User: What is the target, and what is its site like?

Expert: The target is a COG2929 family protein from an Anaerolineales bacterium, possibly just one domain of it. Its site brings together aromatic and aliphatic side chains from helix, strands and loops, along with several charged ones. All structures and binding outcomes here are computed, not measured.

User: The target sequence is: MNEIYHYQGINFEWDAEKDYHNQKKHGVQFRSACDLFFDPFLMTDEDWFVEGERRHHVIGITKNWQIMFVAFVWRGETIRLISARIATNIERKRYERG

The starting design, a 66-residue minibinder, is: DESRKERLERFLRSFAVNALYLYHNYEREAEKASDDEKEEIFAKFLRKLEELKRERREAKEELLND

Predicted starting complex, target first:
Amino acid sequence: MNEIYHYQGINFEWDAEKDYHNQKKHGVQFRSACDLFFDPFLMTDEDWFVEGERRHHVIGITKNWQIMFVAFVWRGETIRLISARIATNIERKRYERG
Amino acid sequence: DESRKERLERFLRSFAVNALYLYHNYEREAEKASDDEKEEIFAKFLRKLEELKRERREAKEELLND
């Protein structure tokens, strides 16, 4: 079942079962991860293309001061979340170096 | 009525997602374009991105000059 979430003028969506499994596995709700797209220091990962569909990876910080790693794809103008987790130590250091 | 300071802060928070949309739109245009058009499309994207970065720099400076 797809969930749709309008946040700060942006349309986000995700699969509800993936959100549930993501929460159990990583302790992160997709809704909470949407806030990271409004981190002024959001960093993109250099791996921008996967066969068949462009998959984007971003690293940013949320209001709760957690640095997150988020995978998404475009659905028209909607951002569809694929996974969200806390950044690894290596990813955090890259984000902090900027 | 939103204050000028609040508008600048909201712009700064939205910078990254706005940059993501610029890149997304560039990729869609370039994918459909002929080779002759691709260079112009990329140059336009770079100009828009540079403009967005300039606005970010100006907003940061304005918020620091209380």

How do they meet?

Expert: The binder's first helix lies across the target's hydrophobic I10, F37, F38, L42, F72 and W74. It also reaches the target's R54 and the loop holding G76 and E77.

User: The first step is H to T at position 24. This binder histidine rests against target W74 and hydrogen-bonds to the G76 backbone. Is the variant a predicted improvement or regression?

Expert: A predicted regression, with no reliable placement on the target. Threonine is probably too short to make both contacts, so the starting design remains the running best.

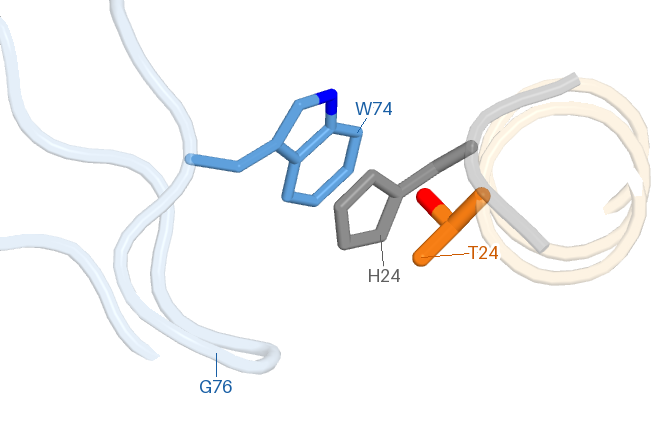
H to T at position 24, overlaid on the earlier pose, with the old side chain gray, the new one orange and target W74 and G76 blue. These views use one predicted model apiece and draw its polar contacts as dashes; the text goes by what most predictions agree on, which may be fewer bonds.

User: Next come Y to L at position 21, H to R at position 24 and E to D at position 31. Binder Y21 touches target I10, W74 and E77 and hydrogen-bonds to the E77 backbone, H24 meets W74 and G76, and E31 has no stable contact. Do these improve or worsen predicted binding?

Expert: They worsen it in the prediction, and the binder's position becomes uncertain. Removing two rings from beside target W74 may be the cause, but the replacements cannot be judged separately.

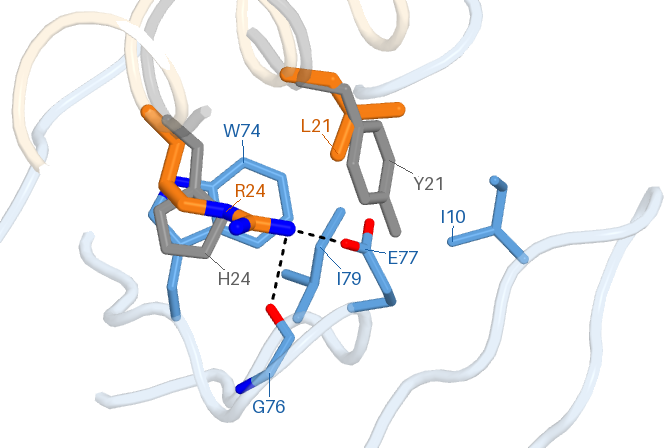
Y to L at position 21 and H to R at position 24, with target I10, W74, G76 and E77.

User: Binder R13 leans on target F38. How's modelled binding affected by R to I at position 13?

Expert: Negatively, and no dependable complex is predicted. Isoleucine branches close to the backbone and may fit poorly here, even with a hydrophobic neighbour.

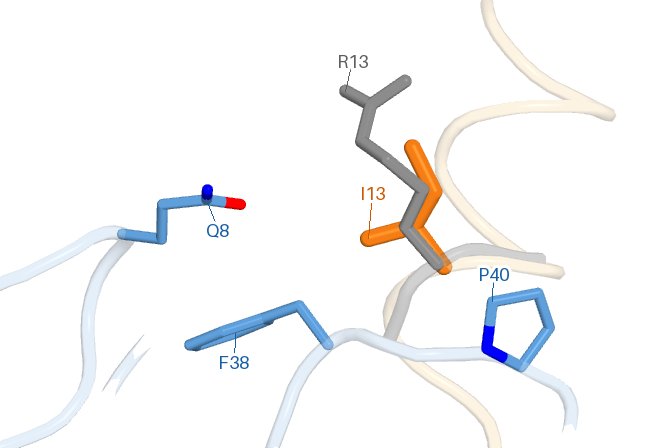
R to I at position 13, with target Q8, F38 and P40.

User: Binder S14 only grazes target F38. Is S to H at position 14 an improvement or a regression over the running best?

Expert: A predicted improvement, and it is carried forward. H14 lies against target F38 and hydrogen-bonds to the Q8 backbone. Its ring likely supplies both the surface and the reach that serine lacks.

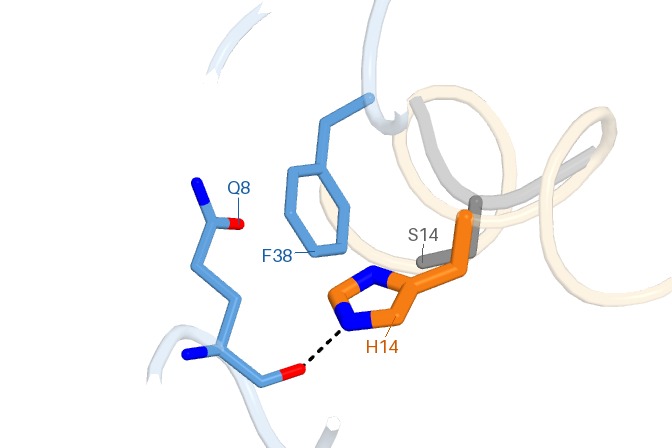
S to H at position 14, with target Q8 and F38.

User: This step combines R to W at position 13, N to L at position 25 and E to R at position 27. Binder R13 now brushes target Q8, F37, F38 and D39, N25 brushes E77, and E27 forms a salt bridge with R54. Does it improve or worsen binding?

Expert: It greatly worsens predicted binding, leaving no trustworthy pose. Tryptophan might crowd the site and the new arginine might repel target R54, though neither effect is isolated.

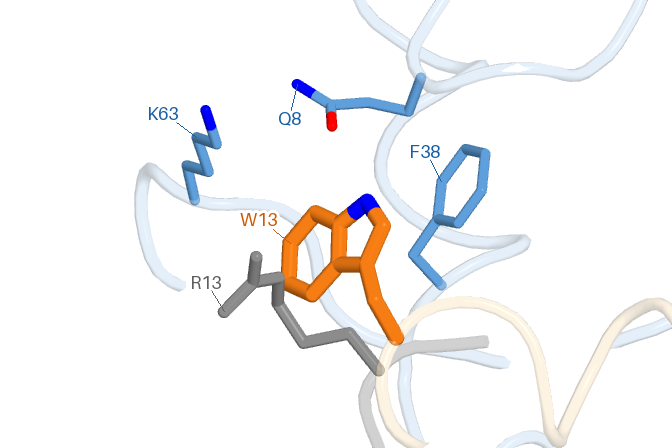
R to W at position 13, with target Q8, F38 and K63.

User: How's binding affected by Y to N at position 21, where the tyrosine contacts target I10, W74 and E77?

Expert: Very negatively, according to the prediction, which cannot place the binder reliably. Small, polar asparagine is probably a poor cover for this largely hydrophobic patch.

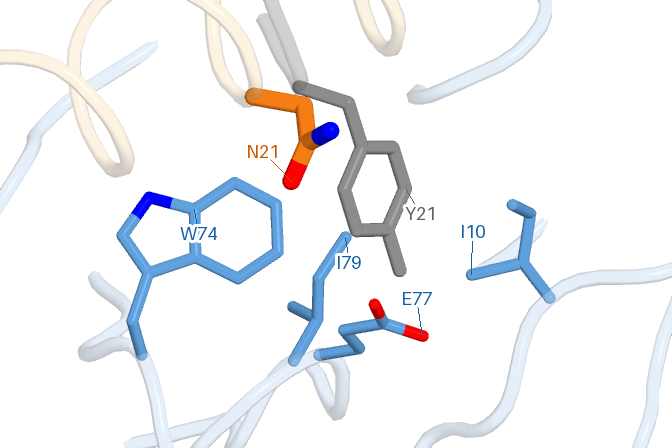
Y to N at position 21, with target I10, W74, E77 and I79.

User: Consider V to H at position 17, Y to M at position 21 and R to N at position 28. Binder V17 sits on target I10 and F37, Y21 meets I10, W74 and E77, and R28 forms a salt bridge with E77. Improvement or regression?

Expert: A large predicted regression, with no clear bound arrangement. A bigger, more polar histidine may not suit valine's hydrophobic seat, but this step cannot single out one replacement.

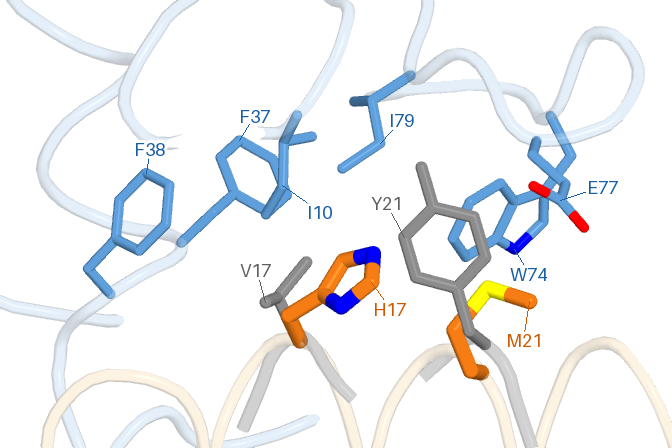
Y to M at position 21 and V to H at position 17, with target I10, F37, F38, W74 and E77.

User: Binder E27 pairs with target R54. Can you tell me whether E to D at position 27 improves or worsens binding?

Expert: Neither; the prediction looks neutral, and the running best stays. The shorter aspartate makes no lasting target contact, which suggests that this salt bridge contributes little.

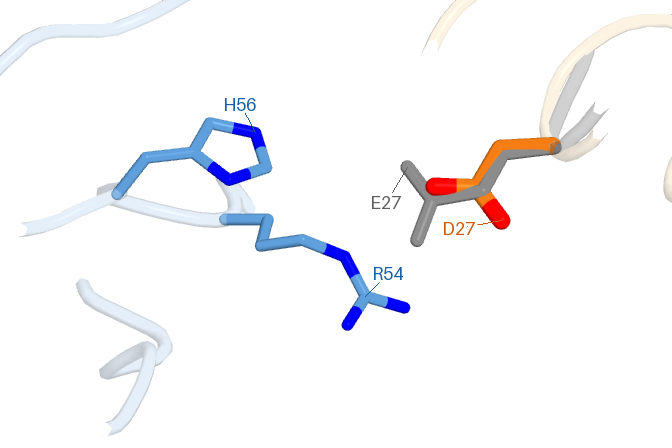
E to D at position 27, with target R54 and H56.

User: Now take Y to E at position 23, N to R at position 25 and, in the second helix, K to Q at position 38. Of the old residues, only N25 reaches the target, lightly touching E77. How's binding affected?

Expert: Positively, in the prediction, and all three join the running best. Binder R25 forms a salt bridge with target E77, while E23 and Q38 make no stable contact. The long, positive side chain is the likeliest contributor, although it is not tested alone.

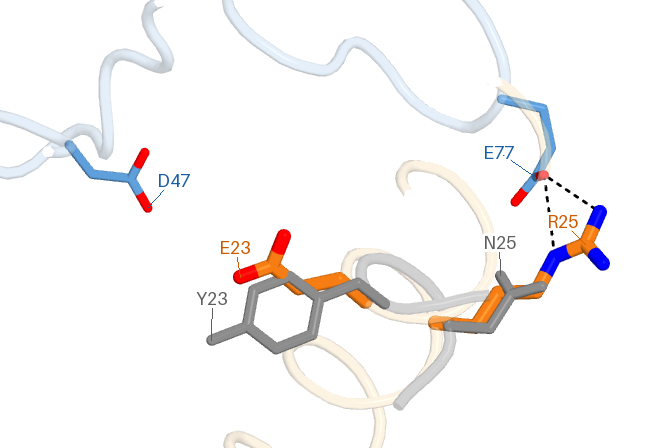
N to R at position 25 and Y to E at position 23, with target D47 and E77.

User: What about R to Q at position 13, V to T at position 17 and L to W at position 20? Binder R13 skims target Q8, F37 and F38, V17 rests on I10 and F37, and L20 nestles against F37, F72 and W74. Improvement or regression?

Expert: A large predicted regression, without a convincing pose. Tryptophan may be too bulky among those aromatic rings, and threonine puts a hydroxyl on a hydrophobic surface. Their separate effects are unknown.

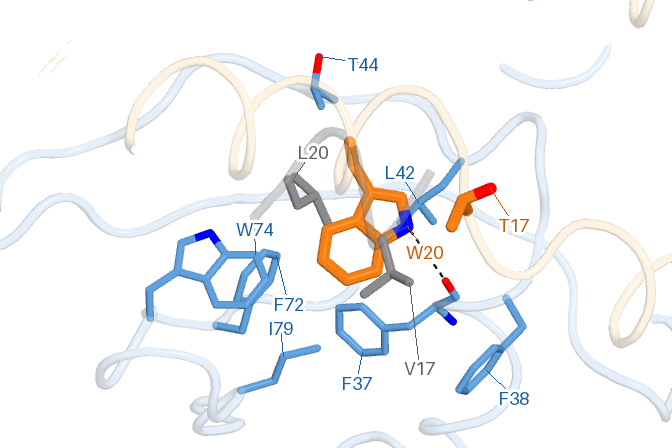
L to W at position 20 and V to T at position 17, with target F37, F38, F72 and W74.

User: Another step makes H to S at position 14, Y to I at position 21 and H to V at position 24. The old side chains hydrogen-bond to the target backbone at Q8, E77 and G76, respectively, and together cover F38, I10 and W74. Does it improve or worsen binding?

Expert: It sharply worsens computed binding, and the placement is unreliable. Giving up three rings and their hydrogen bonds at once probably removes too much of the interface.

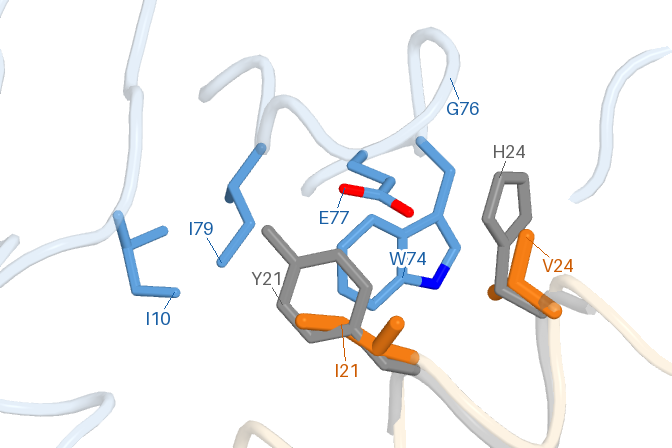
Y to I at position 21 and H to V at position 24, with target I10, W74, G76 and E77.

User: How's binding affected by Y to R at position 21, E to D at position 27 and N to A at position 65? Binder Y21 still meets target I10, W74 and E77. E27 pairs with target R54 but lies near the like-charged D47, and N65 has no regular partner.

Expert: Negatively, as modelled. Binder R21 forms a salt bridge with target E77 but lacks tyrosine's packing and hydrogen bond, while D27 and A65 hold no contact. Binder L20 also loses its packing against W74, and R28 its bridge to E77. A charge pair apparently cannot make up for the lost hydrophobic contact.

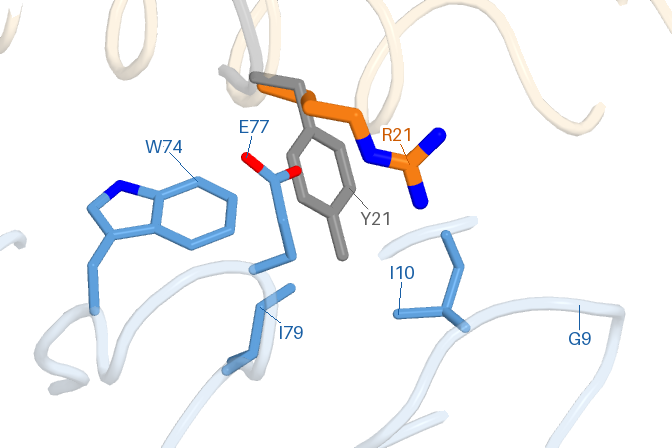
Y to R at position 21, with target G9, I10, W74, E77 and I79.

User: Is Y to M at position 21 alone, replacing that same tyrosine against target I10, W74 and E77, an improvement or a regression?

Expert: A predicted improvement, and it is kept. M21 packs against target W74 and E77, without the I10 contact or backbone hydrogen bond. Elsewhere, binder R13 settles onto F38 and R28 loses its bridge to E77. Flexible, nonpolar methionine may simply fit better, though the contacts do not fully explain the gain. Its earlier poor showing probably reflects the other residues in that design.

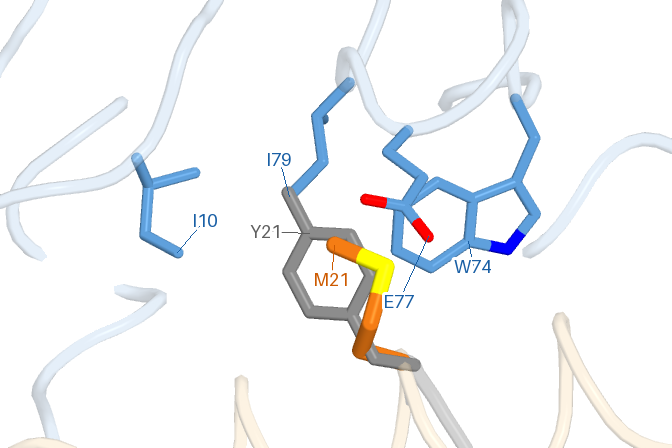
Y to M at position 21, with target I10, W74, E77 and I79.

User: Next are A to K at position 16, R to V at position 28 and S to G at position 34. Binder A16 touches target L42, R28 grazes G76, and S34, in a loop, has no stable contact. Do they improve or worsen binding?

Expert: They improve predicted binding, and all three are carried forward. K16 lies along target P40 and L42, V28 and G34 have no steady partners, and binder L20 loses its packing against F37. Lysine's long hydrocarbon stem may help by covering more surface, but the gain belongs to the set.

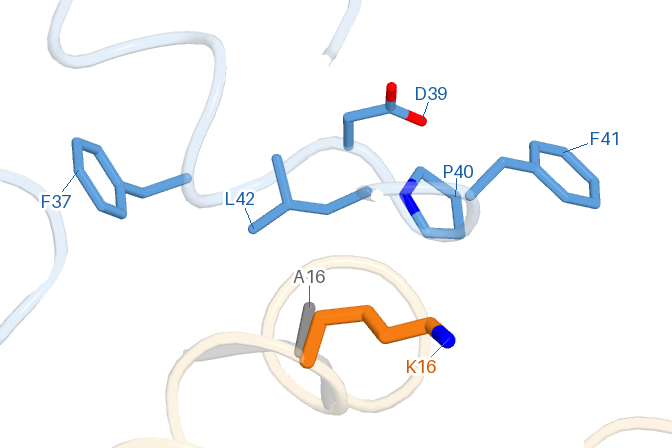
A to K at position 16, with target F37, D39, P40, F41 and L42.

User: How's binding affected by D to H at position 1, R to G at position 13 and E to A at position 51? Only R13 has a consistent contact, with target F38.

Expert: It isn't, really, in the prediction, so the running best is unchanged. G13 just brushes target F37, F38, D39 and P40, and the other two remain without contacts. Arginine seems dispensable in this setting, so isoleucine's earlier cost may come from its own shape.

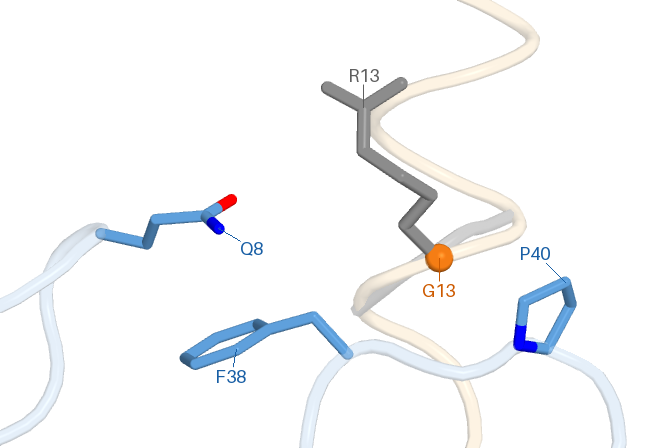
R to G at position 13, with target Q8, F38 and P40.

User: Consider H to Y at position 14, K to H at position 16 and L to Q at position 20. Binder H14 engages target Q8 and F38, K16 covers P40 and L42, and L20 lightly touches L42, T44, V58, F72 and W74. Improvement or regression?

Expert: A large predicted regression, with no credible placement. Tyrosine may disrupt the hydrogen bond to target Q8, and glutamine brings a polar amide into mostly hydrophobic surroundings, but any of the three could contribute.

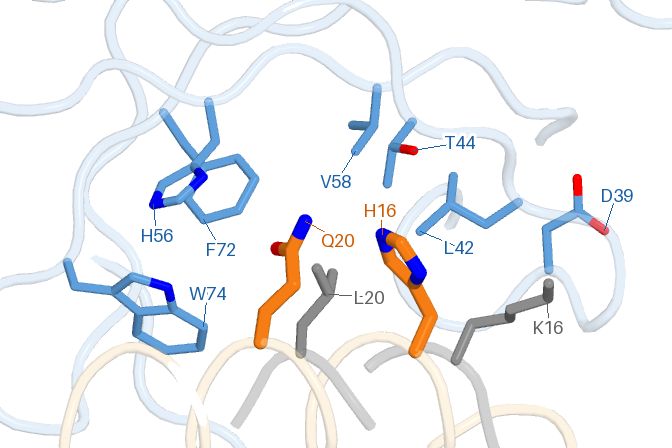
K to H at position 16 and L to Q at position 20, with target D39, L42, T44, V58, F72 and W74.

User: Which design is best overall?

Expert: The one from step 14, which carries H14, K16, M21, E23, R25, V28, G34 and Q38. It is predicted to bind far better than the start, with moderate confidence in its interface.

Its sequence is: DESRKERLERFLRHFKVNALMLEHRYEVEAEKAGDDEQEEIFAKFLRKLEELKRERREAKEELLND

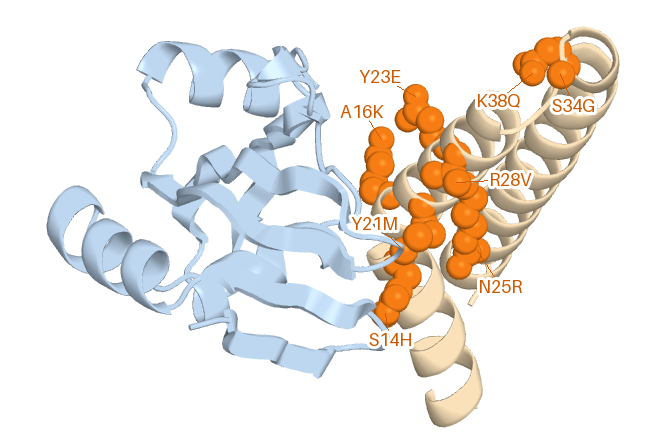
The whole final complex, with the target pale blue, the binder pale orange and side chains that differ from the start as orange spheres.

User: What does this target want from a binder?

Expert: The predictions favor a helix with a nonpolar centre and polar contacts on either side. In the centre, they favor a compact hydrophobic residue like V17 against target I10, F37 and F38, and flexible M21 against W74 and E77, with leucine retained at position 20. On the flanks, binder H14 and H24 each combine packing on a target ring, F38 or W74, with a backbone hydrogen bond, to Q8 or G76. A long side chain at position 16 over target P40 and L42 and a positive one at position 25 near E77 also appear favorable, though each arrives with other replacements. Binder R13 and the salt bridge from E27 seem optional.

The predictions disfavor isoleucine at position 13, asparagine at 21 and threonine at 24. With less certainty, because the evidence comes from combined replacements, they also disfavor polar residues at 17, bulky or polar ones at 20, and arginine at 21.